Designing a minibinder against a bacterial GAF domain protein

A proline in a surface loop, right beside a phenylalanine, is the landmark of this site on our target, a bacterial GAF domain-containing protein. Every structure and outcome here comes from computational prediction of the interface, and none is measured.

The target sequence: MSAPIHRLSVDELVPMVRSVLQTETDMIANMANIAALLFETLPQINWAGFYLWKEADRQLVLGPFQGRLACTRIPLGRGVCGTVAQNRETLVVPDVHAFPGHIACDAASESEIVLPVVARGALVGVLDIDSPVKDRFSDADRTRLKEVVSLLVATLEG

The starting binder, 81 residues long: QRDYGGFKTAYDLWEAAFNDFFDKKFTDEAKEAYKRLRDYGPDALTPEEMEAMYKLTPEYLKYYFEKKKKNPNLRERYEER

Modelled complex:
């Protein structure tokens, strides 16, 4: 039989994230594993990863990810990721081409979800996931991904 | 009047809200710049034109979310997809 991680269902995402985060406390390691789990469990995505907030530079810098090469720096308030970093509210963009000032780091992306990562009241970064299909991310996806971020944040506050 | 009543999905509302916002809030110059951005990417715009796009982002999001609150029966997405 194939290995259990080869094609995981989306229902396995949160339990697997919880399991991986039980014994590891390093943020970058955990973000890398979360990106890998997202990329293995979410159908129809072309990118999943984190941008890290750099307070001194007032911008997001590329962190652990899966997918093709991406923008390395995103100023606060710029694009979907920069907007989420500024507002600290999850944003689901069902059509990236119906978004003022959208800059595609990957031309294949058609929809996007971005979640803020906030620990002890401070912005840590954002989780960003792109899809080549419009309207890819449902309310159920958003709820599930908020749980993933919550698990990561718990390791940071802990 | 308003063109947003009766939308079936949040995606339908997003598209309609953006088109209405585009028609009403983009200057003619911004509309042209947006079309070049969409069709040819950011290298087709000056830095000043890109800044104009970034300034419209929070205004559009406010516009959209105010409309979404008024449409509580929206479905998640089309079943055909």
């Amino acid at each position: 039989m194939s290995a259990p991680i080869h094609r995981l269902s989306v229902d396995e995402l949160v339990p697997m994230v919880r399991s991986v985060l039980q014994t590891e406390t390093d943020m970058i390691a955990n973000m890398a594993n979360i990106a890998a789990l997202l990329f293995e469990t979410l159908p129809q995505i072309n990118w999943a990863g984190f941008y890290l907030w750099k307070e001194a530079d007032r911008q997001l810098v590329l962190g652990p990810f899966q997918g093709r090469l991406a923008c390395t720096r995103i100023p606060l308030g710029r694009g979907v990721c920069g907007t989420v970093a500024q507002n600290r509210e999850t944003l689901v963009v069902p059509d990236v081409h119906a978004f003022p000032g959208h800059i595609a780091c990957d031309a294949a992306s058609e929809s996007e979800i971005v979640l803020p990562v906030v620990a002890r009241g401070a912005l840590v970064g954002v989780l960003d996931i792109d899809s080549p299909v419009k309207d890819r991310f449902s309310d159920a996806d958003r709820t599930r991904l908020k749980e993933v971020v919550s698990l990561l944040v718990a390791t940071l506050e802990g | 009047q308003r063109d947003y009543g009766g939308f079936k999905t949040a995606y339908d509302l997003w598209e309609a809200a953006f088109n209405d916002f585009f028609d009403k809030k983009f200057t003619d110059e911004a509309k042209e710049a947006y079309k070049r951005l969409r069709d040819y990417g950011p290298d087709a715009l000056t830095p000043e034109e890109m800044e104009a796009m970034y300034k419209l982002t929070p205004e559009y999001l406010k516009y959209y979310f105010e409309k979404k609150k008024k449409n509580p029966n929206l479905r998640e997405r089309y079943e055909e997809r």

That proline is the target's P100, and the binder surrounds it with F18, F26, L56 and Y60. Each round makes mutations in the reference, the best binder so far, and is judged against it.

Is there any binding benefit from M50R with L61G? Prediction: none, the pair is a liability. In the binder's third helix, M50 rests on the target's I103 and L61 on its L91. Arginine brings charge to one hydrophobic contact, and glycine removes the side chain from the other. Either could hurt, but the variant cannot be placed reliably on the target, so its contacts are unknown.

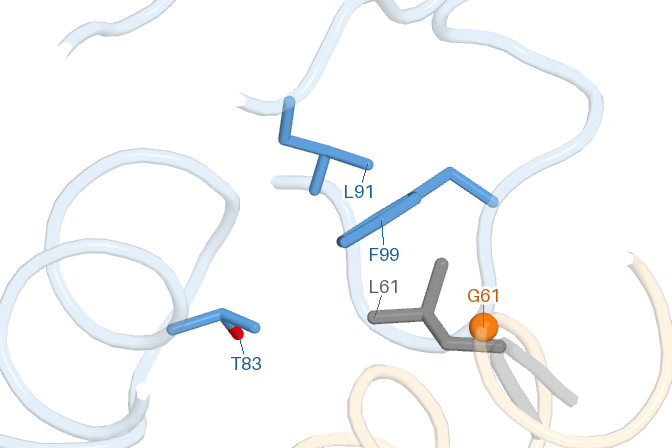
L61G overlaid on the earlier pose, with the old side chain gray, the new residue orange and target T83, L91 and F99 blue. Only one of the repeated predictions is pictured each time, with dashes for its possible hydrogen bonds; some don't hold up in repeat predictions, and the text doesn't count them.

Are Y11W and Y54S tolerated without loss of affinity? Prediction: no, affinity is lost. The binder's Y11, in the first helix, lies against target P94, K134 and D135, while its Y54, in the third, covers target R78, G101 and I103. Tryptophan may crowd the first patch or serine leave the second bare, though there is no trustworthy pose to check.

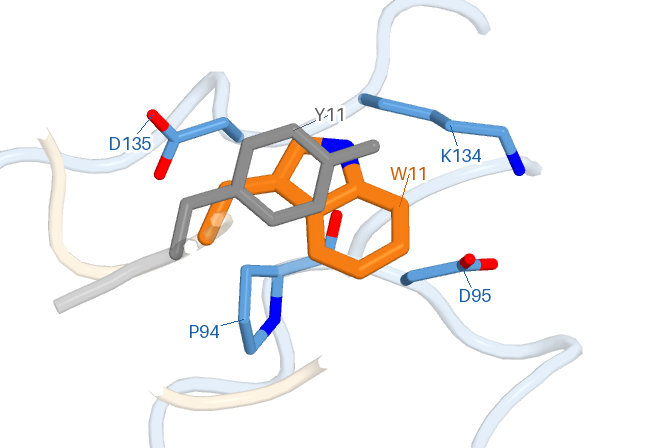
Y11W overlaid on the earlier pose, beside target P94, D95, K134 and D135.

How do Y11D, F65M and E76D rate as a change to binding? Prediction: harmful, most likely. The binder gives up the ring lying on target P94 and the third-helix ring on target L91, and shortens a loop side chain that meets target S138 and D139. Lost aromatic packing is a plausible cause, but the new arrangement is uncertain.

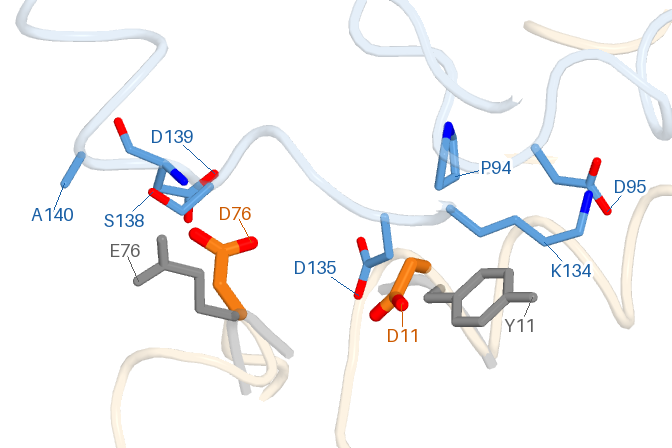
Y11D and E76D overlaid on the earlier pose, near target P94, D135, S138 and D139.

Does binding gain from W14N, F18H and F26H? Prediction: no, it suffers. The binder's W14 sits on target V93, P94 and F99 and hydrogen-bonds to the backbone of A98. Its F18 spans target A98 through P100, and its F26 reaches that proline from a loop. More polar replacements probably suit this nonpolar surface poorly, and no dependable pose emerges.

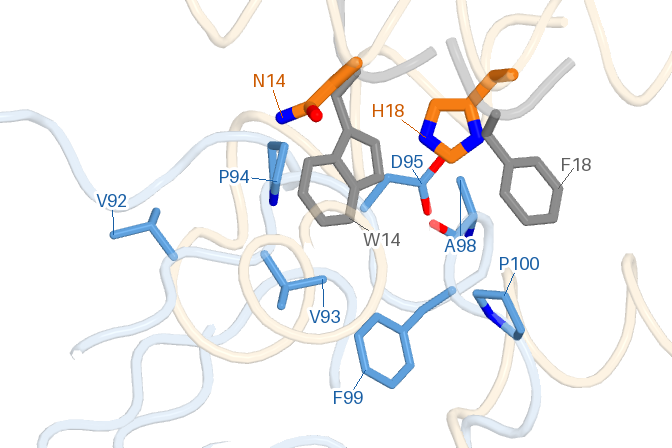
W14N and F18H overlaid on the earlier pose, with target V93, P94, A98, F99 and P100.

Can the binder take P42R and Y54H and keep its affinity? Prediction: no, affinity falls. Both the binder's loop residue P42 and its Y54 touch target I103, which may favor them over a charged arginine and a smaller, more polar histidine. The modelled complex is too uncertain to confirm this.

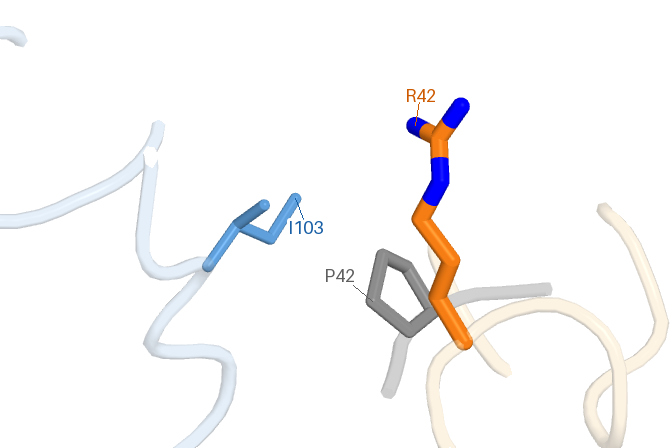
P42R overlaid on the earlier pose, next to target I103.

How should we rate E51D with L56V? Prediction: probably harmful to binding. In the third helix, E51 forms a salt bridge with target R78, and L56 leans on target P100. Each mutation keeps the chemistry but shortens the side chain, so reach may be the problem, although the variant's placement is unresolved.

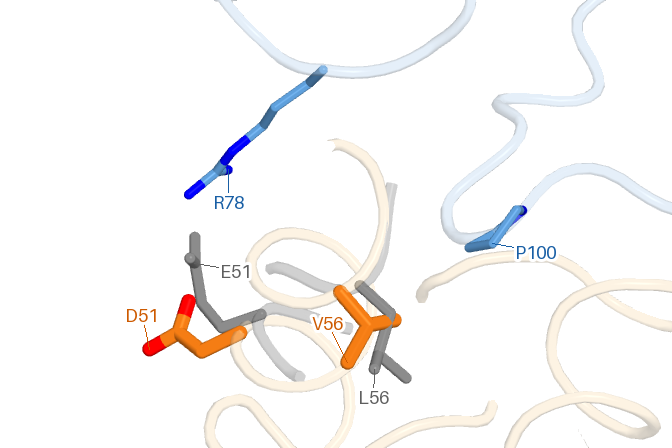
L56V and E51D with target R78 and P100.

Is anything gained from F18I with E51S? Prediction: nothing, they are a liability for binding. Isoleucine replaces the flat ring against target A98, F99 and P100, and serine removes the charge that pairs with target R78. Without a reliable pose or separate trials, we cannot say which matters. The starting design remains the reference.

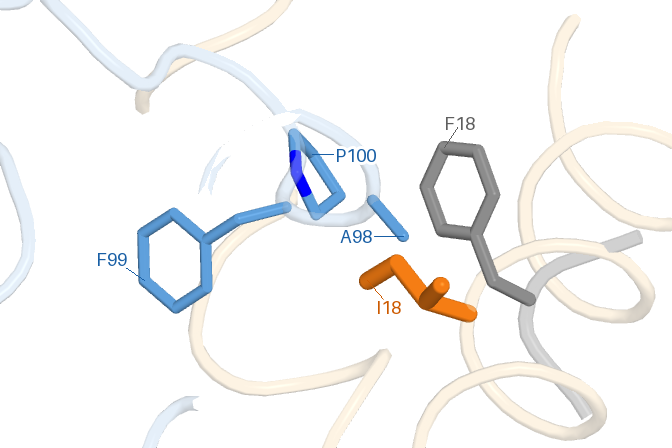
F18I overlaid on the earlier pose, against target A98, F99 and P100.

Does affinity survive A10Y, E15K and P58Q? Prediction: yes, and it even improves greatly. In the first helix, E15 holds a negative charge near the target's acidic D95, and lysine turns that repulsion into a salt bridge. In the third, P58 has no lasting contact, whereas glutamine hydrogen-bonds to target Q86 and N87. Removing a proline may also steady the helix.

Like the alanine it replaces, Y10 finds no regular partner, and elsewhere the bridge from E51 to target R78 disappears. K15 and Q58 look like the main contributors, but neither is tested alone. All three mutations enter the reference.

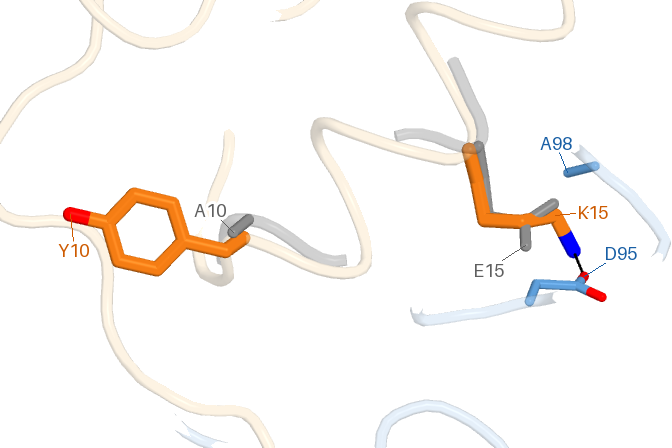
E15K and A10Y with target D95 and A98.

What is the verdict on L37S with E76A? Prediction: most likely beneficial to binding. In the second helix, L37 lies against target G101, while serine only grazes target H102. In the loop, alanine gives up glutamate's hydrogen bond to the backbone of target D139 but fits against D135 and S138. Removing an acid near these aspartates may ease repulsion, and the binder's Y10 now touches and hydrogen-bonds to target D139. Both mutations are kept.

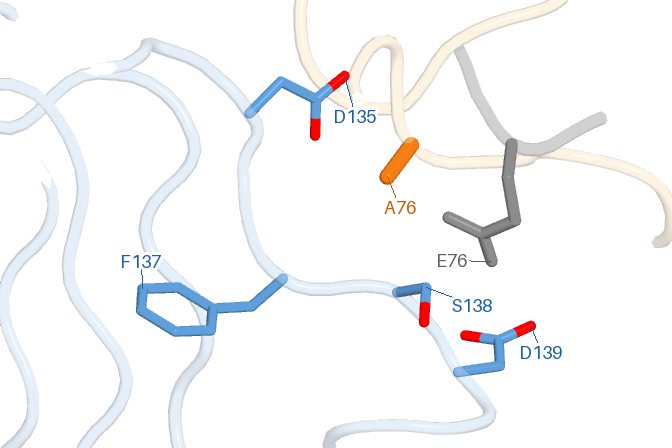
E76A with target D135, F137, S138 and D139.

Do F18Y and L61I bring any binding benefit? Prediction: none, they are a serious liability. Tyrosine meets the same target residues as F18, A98 through P100, so those contacts explain little. Isoleucine only skims target T83, N87 and L91, whereas leucine sits firmly on L91. An awkwardly placed hydroxyl or a side chain branching nearer the backbone could be responsible.

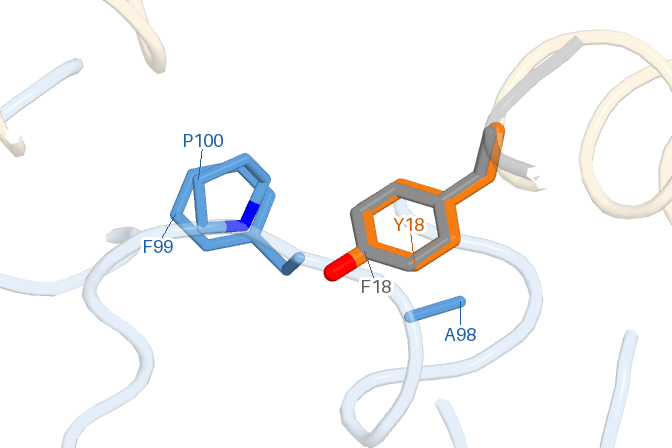
F18Y with target A98, F99 and P100.

Are M50Y and A76K tolerated with affinity intact? Prediction: no, much of it is lost. Y50 keeps methionine's contact with target R78 and adds a hydrogen bond to the backbone of target L76. K76 stays against target S138 and gains a salt bridge to D135. However, the binder's Y10 lets go of target D139, and its Y11 loses a backbone hydrogen bond to D135. The new bonds may displace more useful ones.

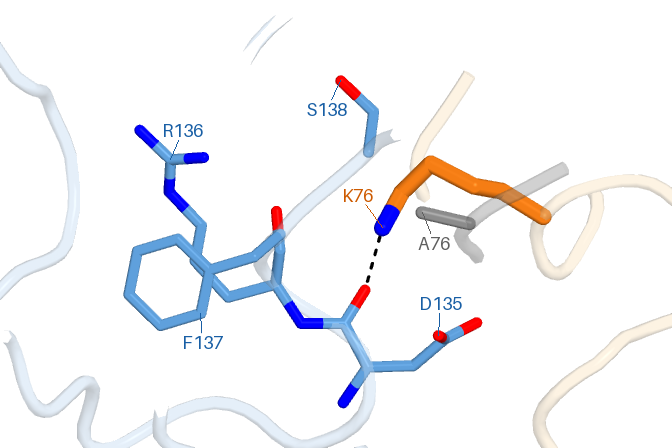
A76K with target D135, R136, F137 and S138.

How do P47E and Y54D rate? Prediction: beneficial to binding, most likely. In the third helix, P47 has no consistent partner, and Y54 lies on target G77 and R78. Both new acids form salt bridges with that arginine, and D54 also rests against it. Complementary charge is the likely reason, though we cannot divide the credit. The pair joins the reference.

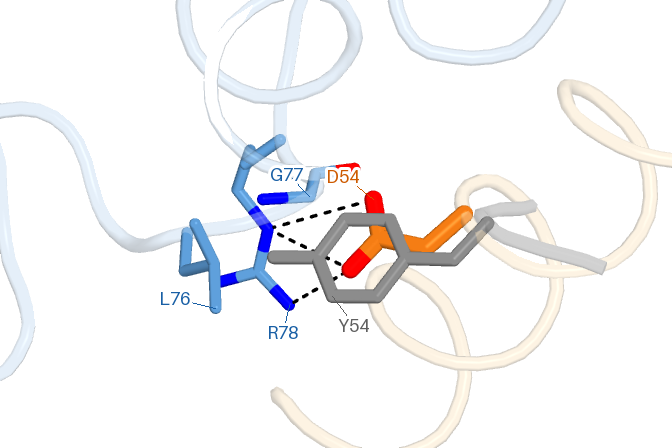
Y54D with target L76, G77 and R78.

Is there a benefit in restoring two starting residues with Y10A and Q58P? Prediction: no, binding weakens. By now Y10 touches target P94 and hydrogen-bonds to D139, while Q58 hydrogen-bonds to target Q86 and N87. Alanine and proline keep none of this, and the binder shifts position. At least one of Y10 and Q58 seems to earn its place.

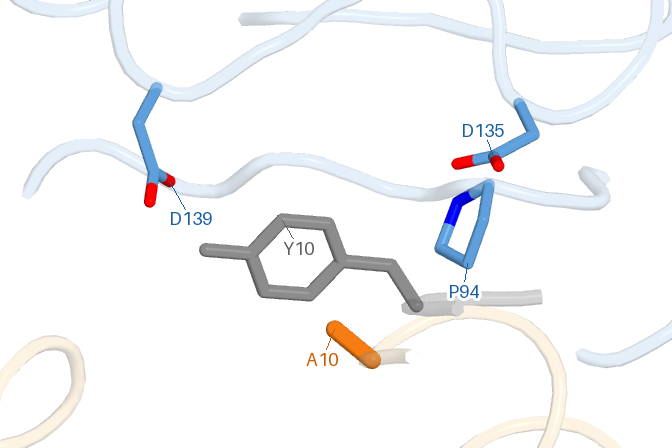
Y10A with target P94, D135 and D139.

Can D54Y and E79F be made at no cost in affinity? Prediction: no, the cost is large. Tyrosine touches target G77 but forfeits aspartate's salt bridge to R78, and the binder's Y10 loses its hold on target P94 and D139. Loop position 79 has no stable contact either way. This fits a preference for an acid at 54, though F79 could act indirectly.

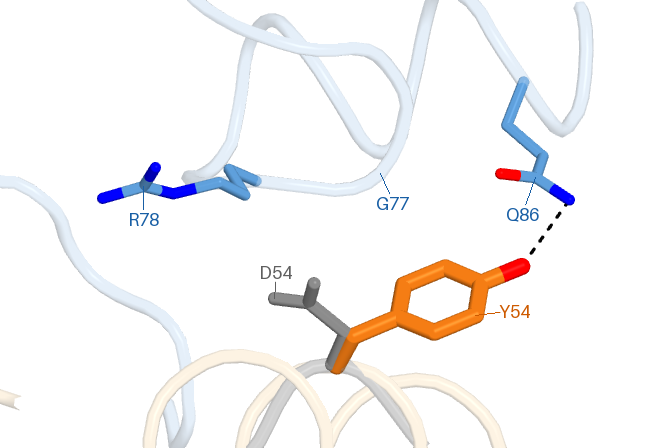
D54Y with target G77, R78 and Q86.

How would you rate L56K with E79A? Prediction: very harmful to binding, most likely. The binder's L56 now just brushes target P100 and its E79 has no regular partner, yet the variant finds no convincing pose. Such light contacts do not explain so large an effect.

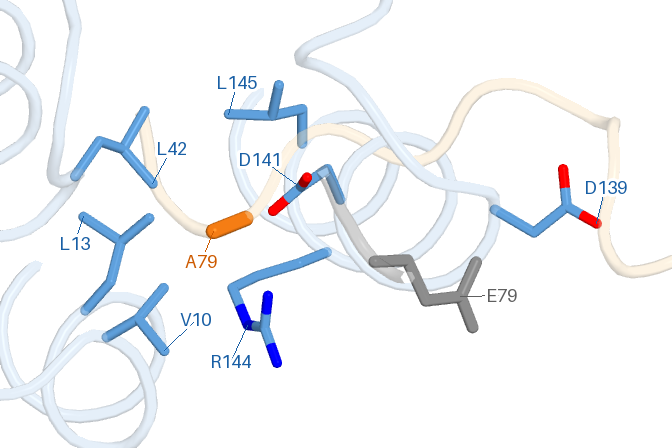
E79A overlaid on the earlier pose, with target residues including D139, D141 and R144.

Does binding profit from D54G with A76W? Prediction: no, they are a liability. Glycine abandons the salt bridge to target R78, scarcely reaches G77 and may loosen the helix. Tryptophan lies on target S138 and D139, where alanine meets D135 and S138, and its bulk may be why the binder's Y10 parts from D139.

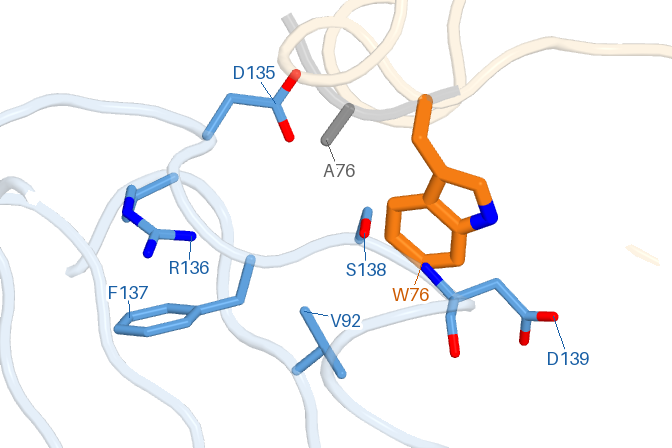
A76W with target residues including D135, S138 and D139.

Does the binder tolerate W14Y, E47N and T57L? Prediction: no, affinity drops sharply. Tyrosine retains the hydrogen bond to target A98 but not tryptophan's packing against V93 and F99. Asparagine loses the bridge to target R78. Leucine touches target F99 and P100 but cannot make threonine's hydrogen bond to the backbone of G101. Any of these losses could contribute.

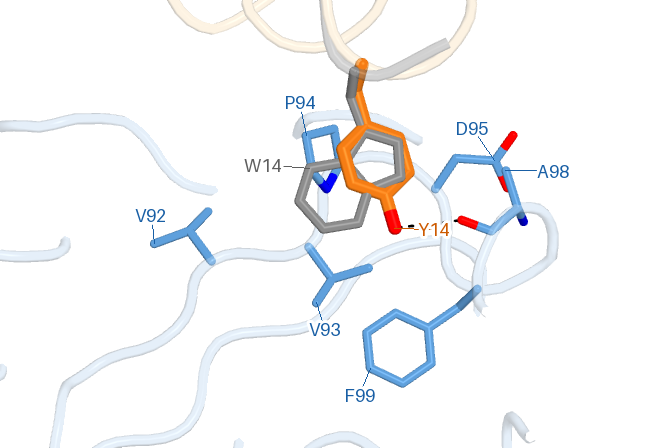
W14Y with target V92 through D95, A98 and F99.

What rating do R38T, L61F and F65R deserve? Prediction: probably very harmful to binding. Position 38, in the second helix, has no settled contact before or after. F61 spreads from target L91 onto T83 and F99, while R65 leaves L91 for a salt bridge with target E89. Crowding at 61 or lost hydrophobic cover at 65 may outweigh these additions.

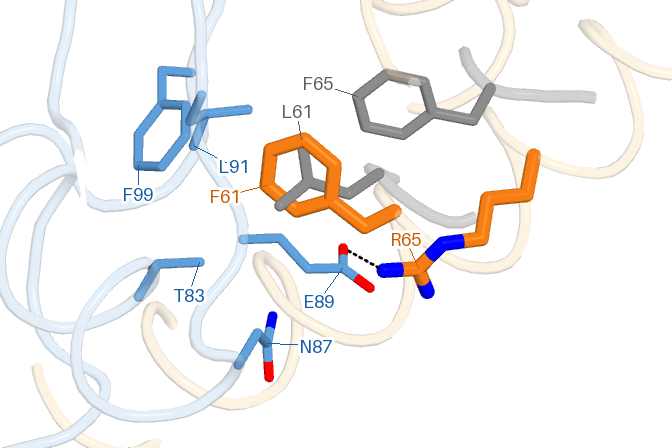
L61F and F65R with target T83, N87, E89, L91 and F99.

Is there any binding benefit from Y11T with M50Y? Prediction: none, they are a major liability. Threonine adds a hydrogen bond to target D135 but no longer reaches P94 or D95, and the binder's K15 loses its bridge to D95. Y50, like methionine, rests on target R78. The missing ring at 11 may be the cause, but M50Y also appears in an earlier large loss.

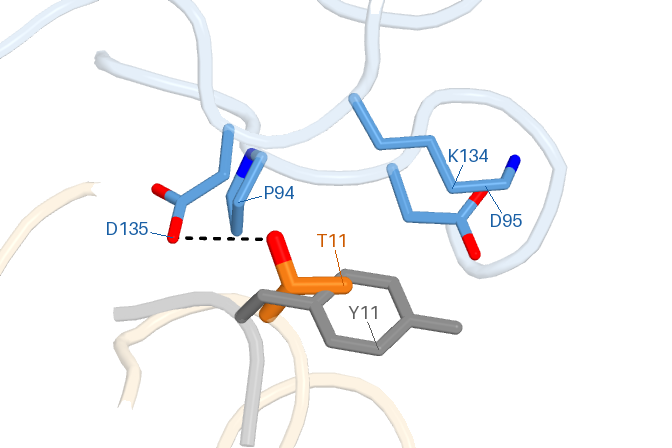
Y11T with target P94, D95, K134 and D135.

The best design overall is therefore the reference from round twelve, carrying A10Y, E15K, L37S, P47E, Y54D, P58Q and E76A. Its interface is modelled with confidence, and it is predicted to bind far better than the start.

Its sequence: QRDYGGFKTYYDLWKAAFNDFFDKKFTDEAKEAYKRSRDYGPDALTEEEMEAMDKLTQEYLKYYFEKKKKNPNLRARYEER

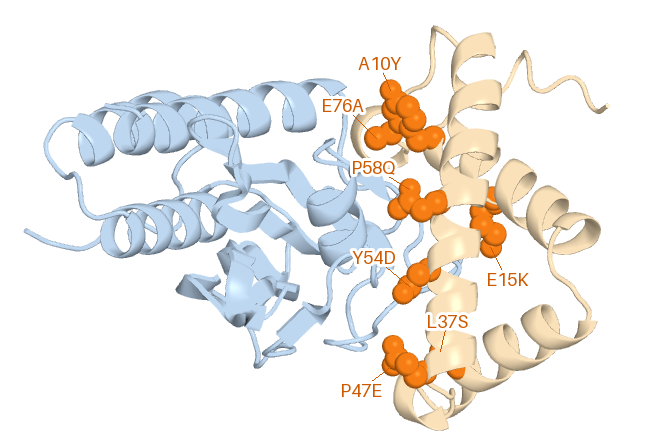
The final complex, with the target pale blue, the binder pale orange and side chains that differ from the start as orange spheres.

So what does this target want from a binder? The predictions favor an aromatic center, with the binder's Y11, W14, F18, F26, Y34 and Y60 along the target's stretch from V93 to P100. Beside it, they favor T57 hydrogen-bonding to the target's backbone, and hydrophobic L61 and F65 covering target L91.

Around that center, they favor matched polar partners: a positive charge at 15 for target D95, acids at 47 and 54 for target R78, glutamine at 58 for target Q86 and N87, and tyrosine at 10 for target D139, along with a small, neutral residue at 76.

They disfavor an acid facing target D95, smaller or more polar central rings, reshaping L61, bulk at 76, tyrosine at 50 and positive charge at 56 or 65. Since every round combines mutations, each of these preferences is an inference. Together they suggest that a new salt bridge is most promising where it leaves the central packing and neighboring hydrogen bonds intact.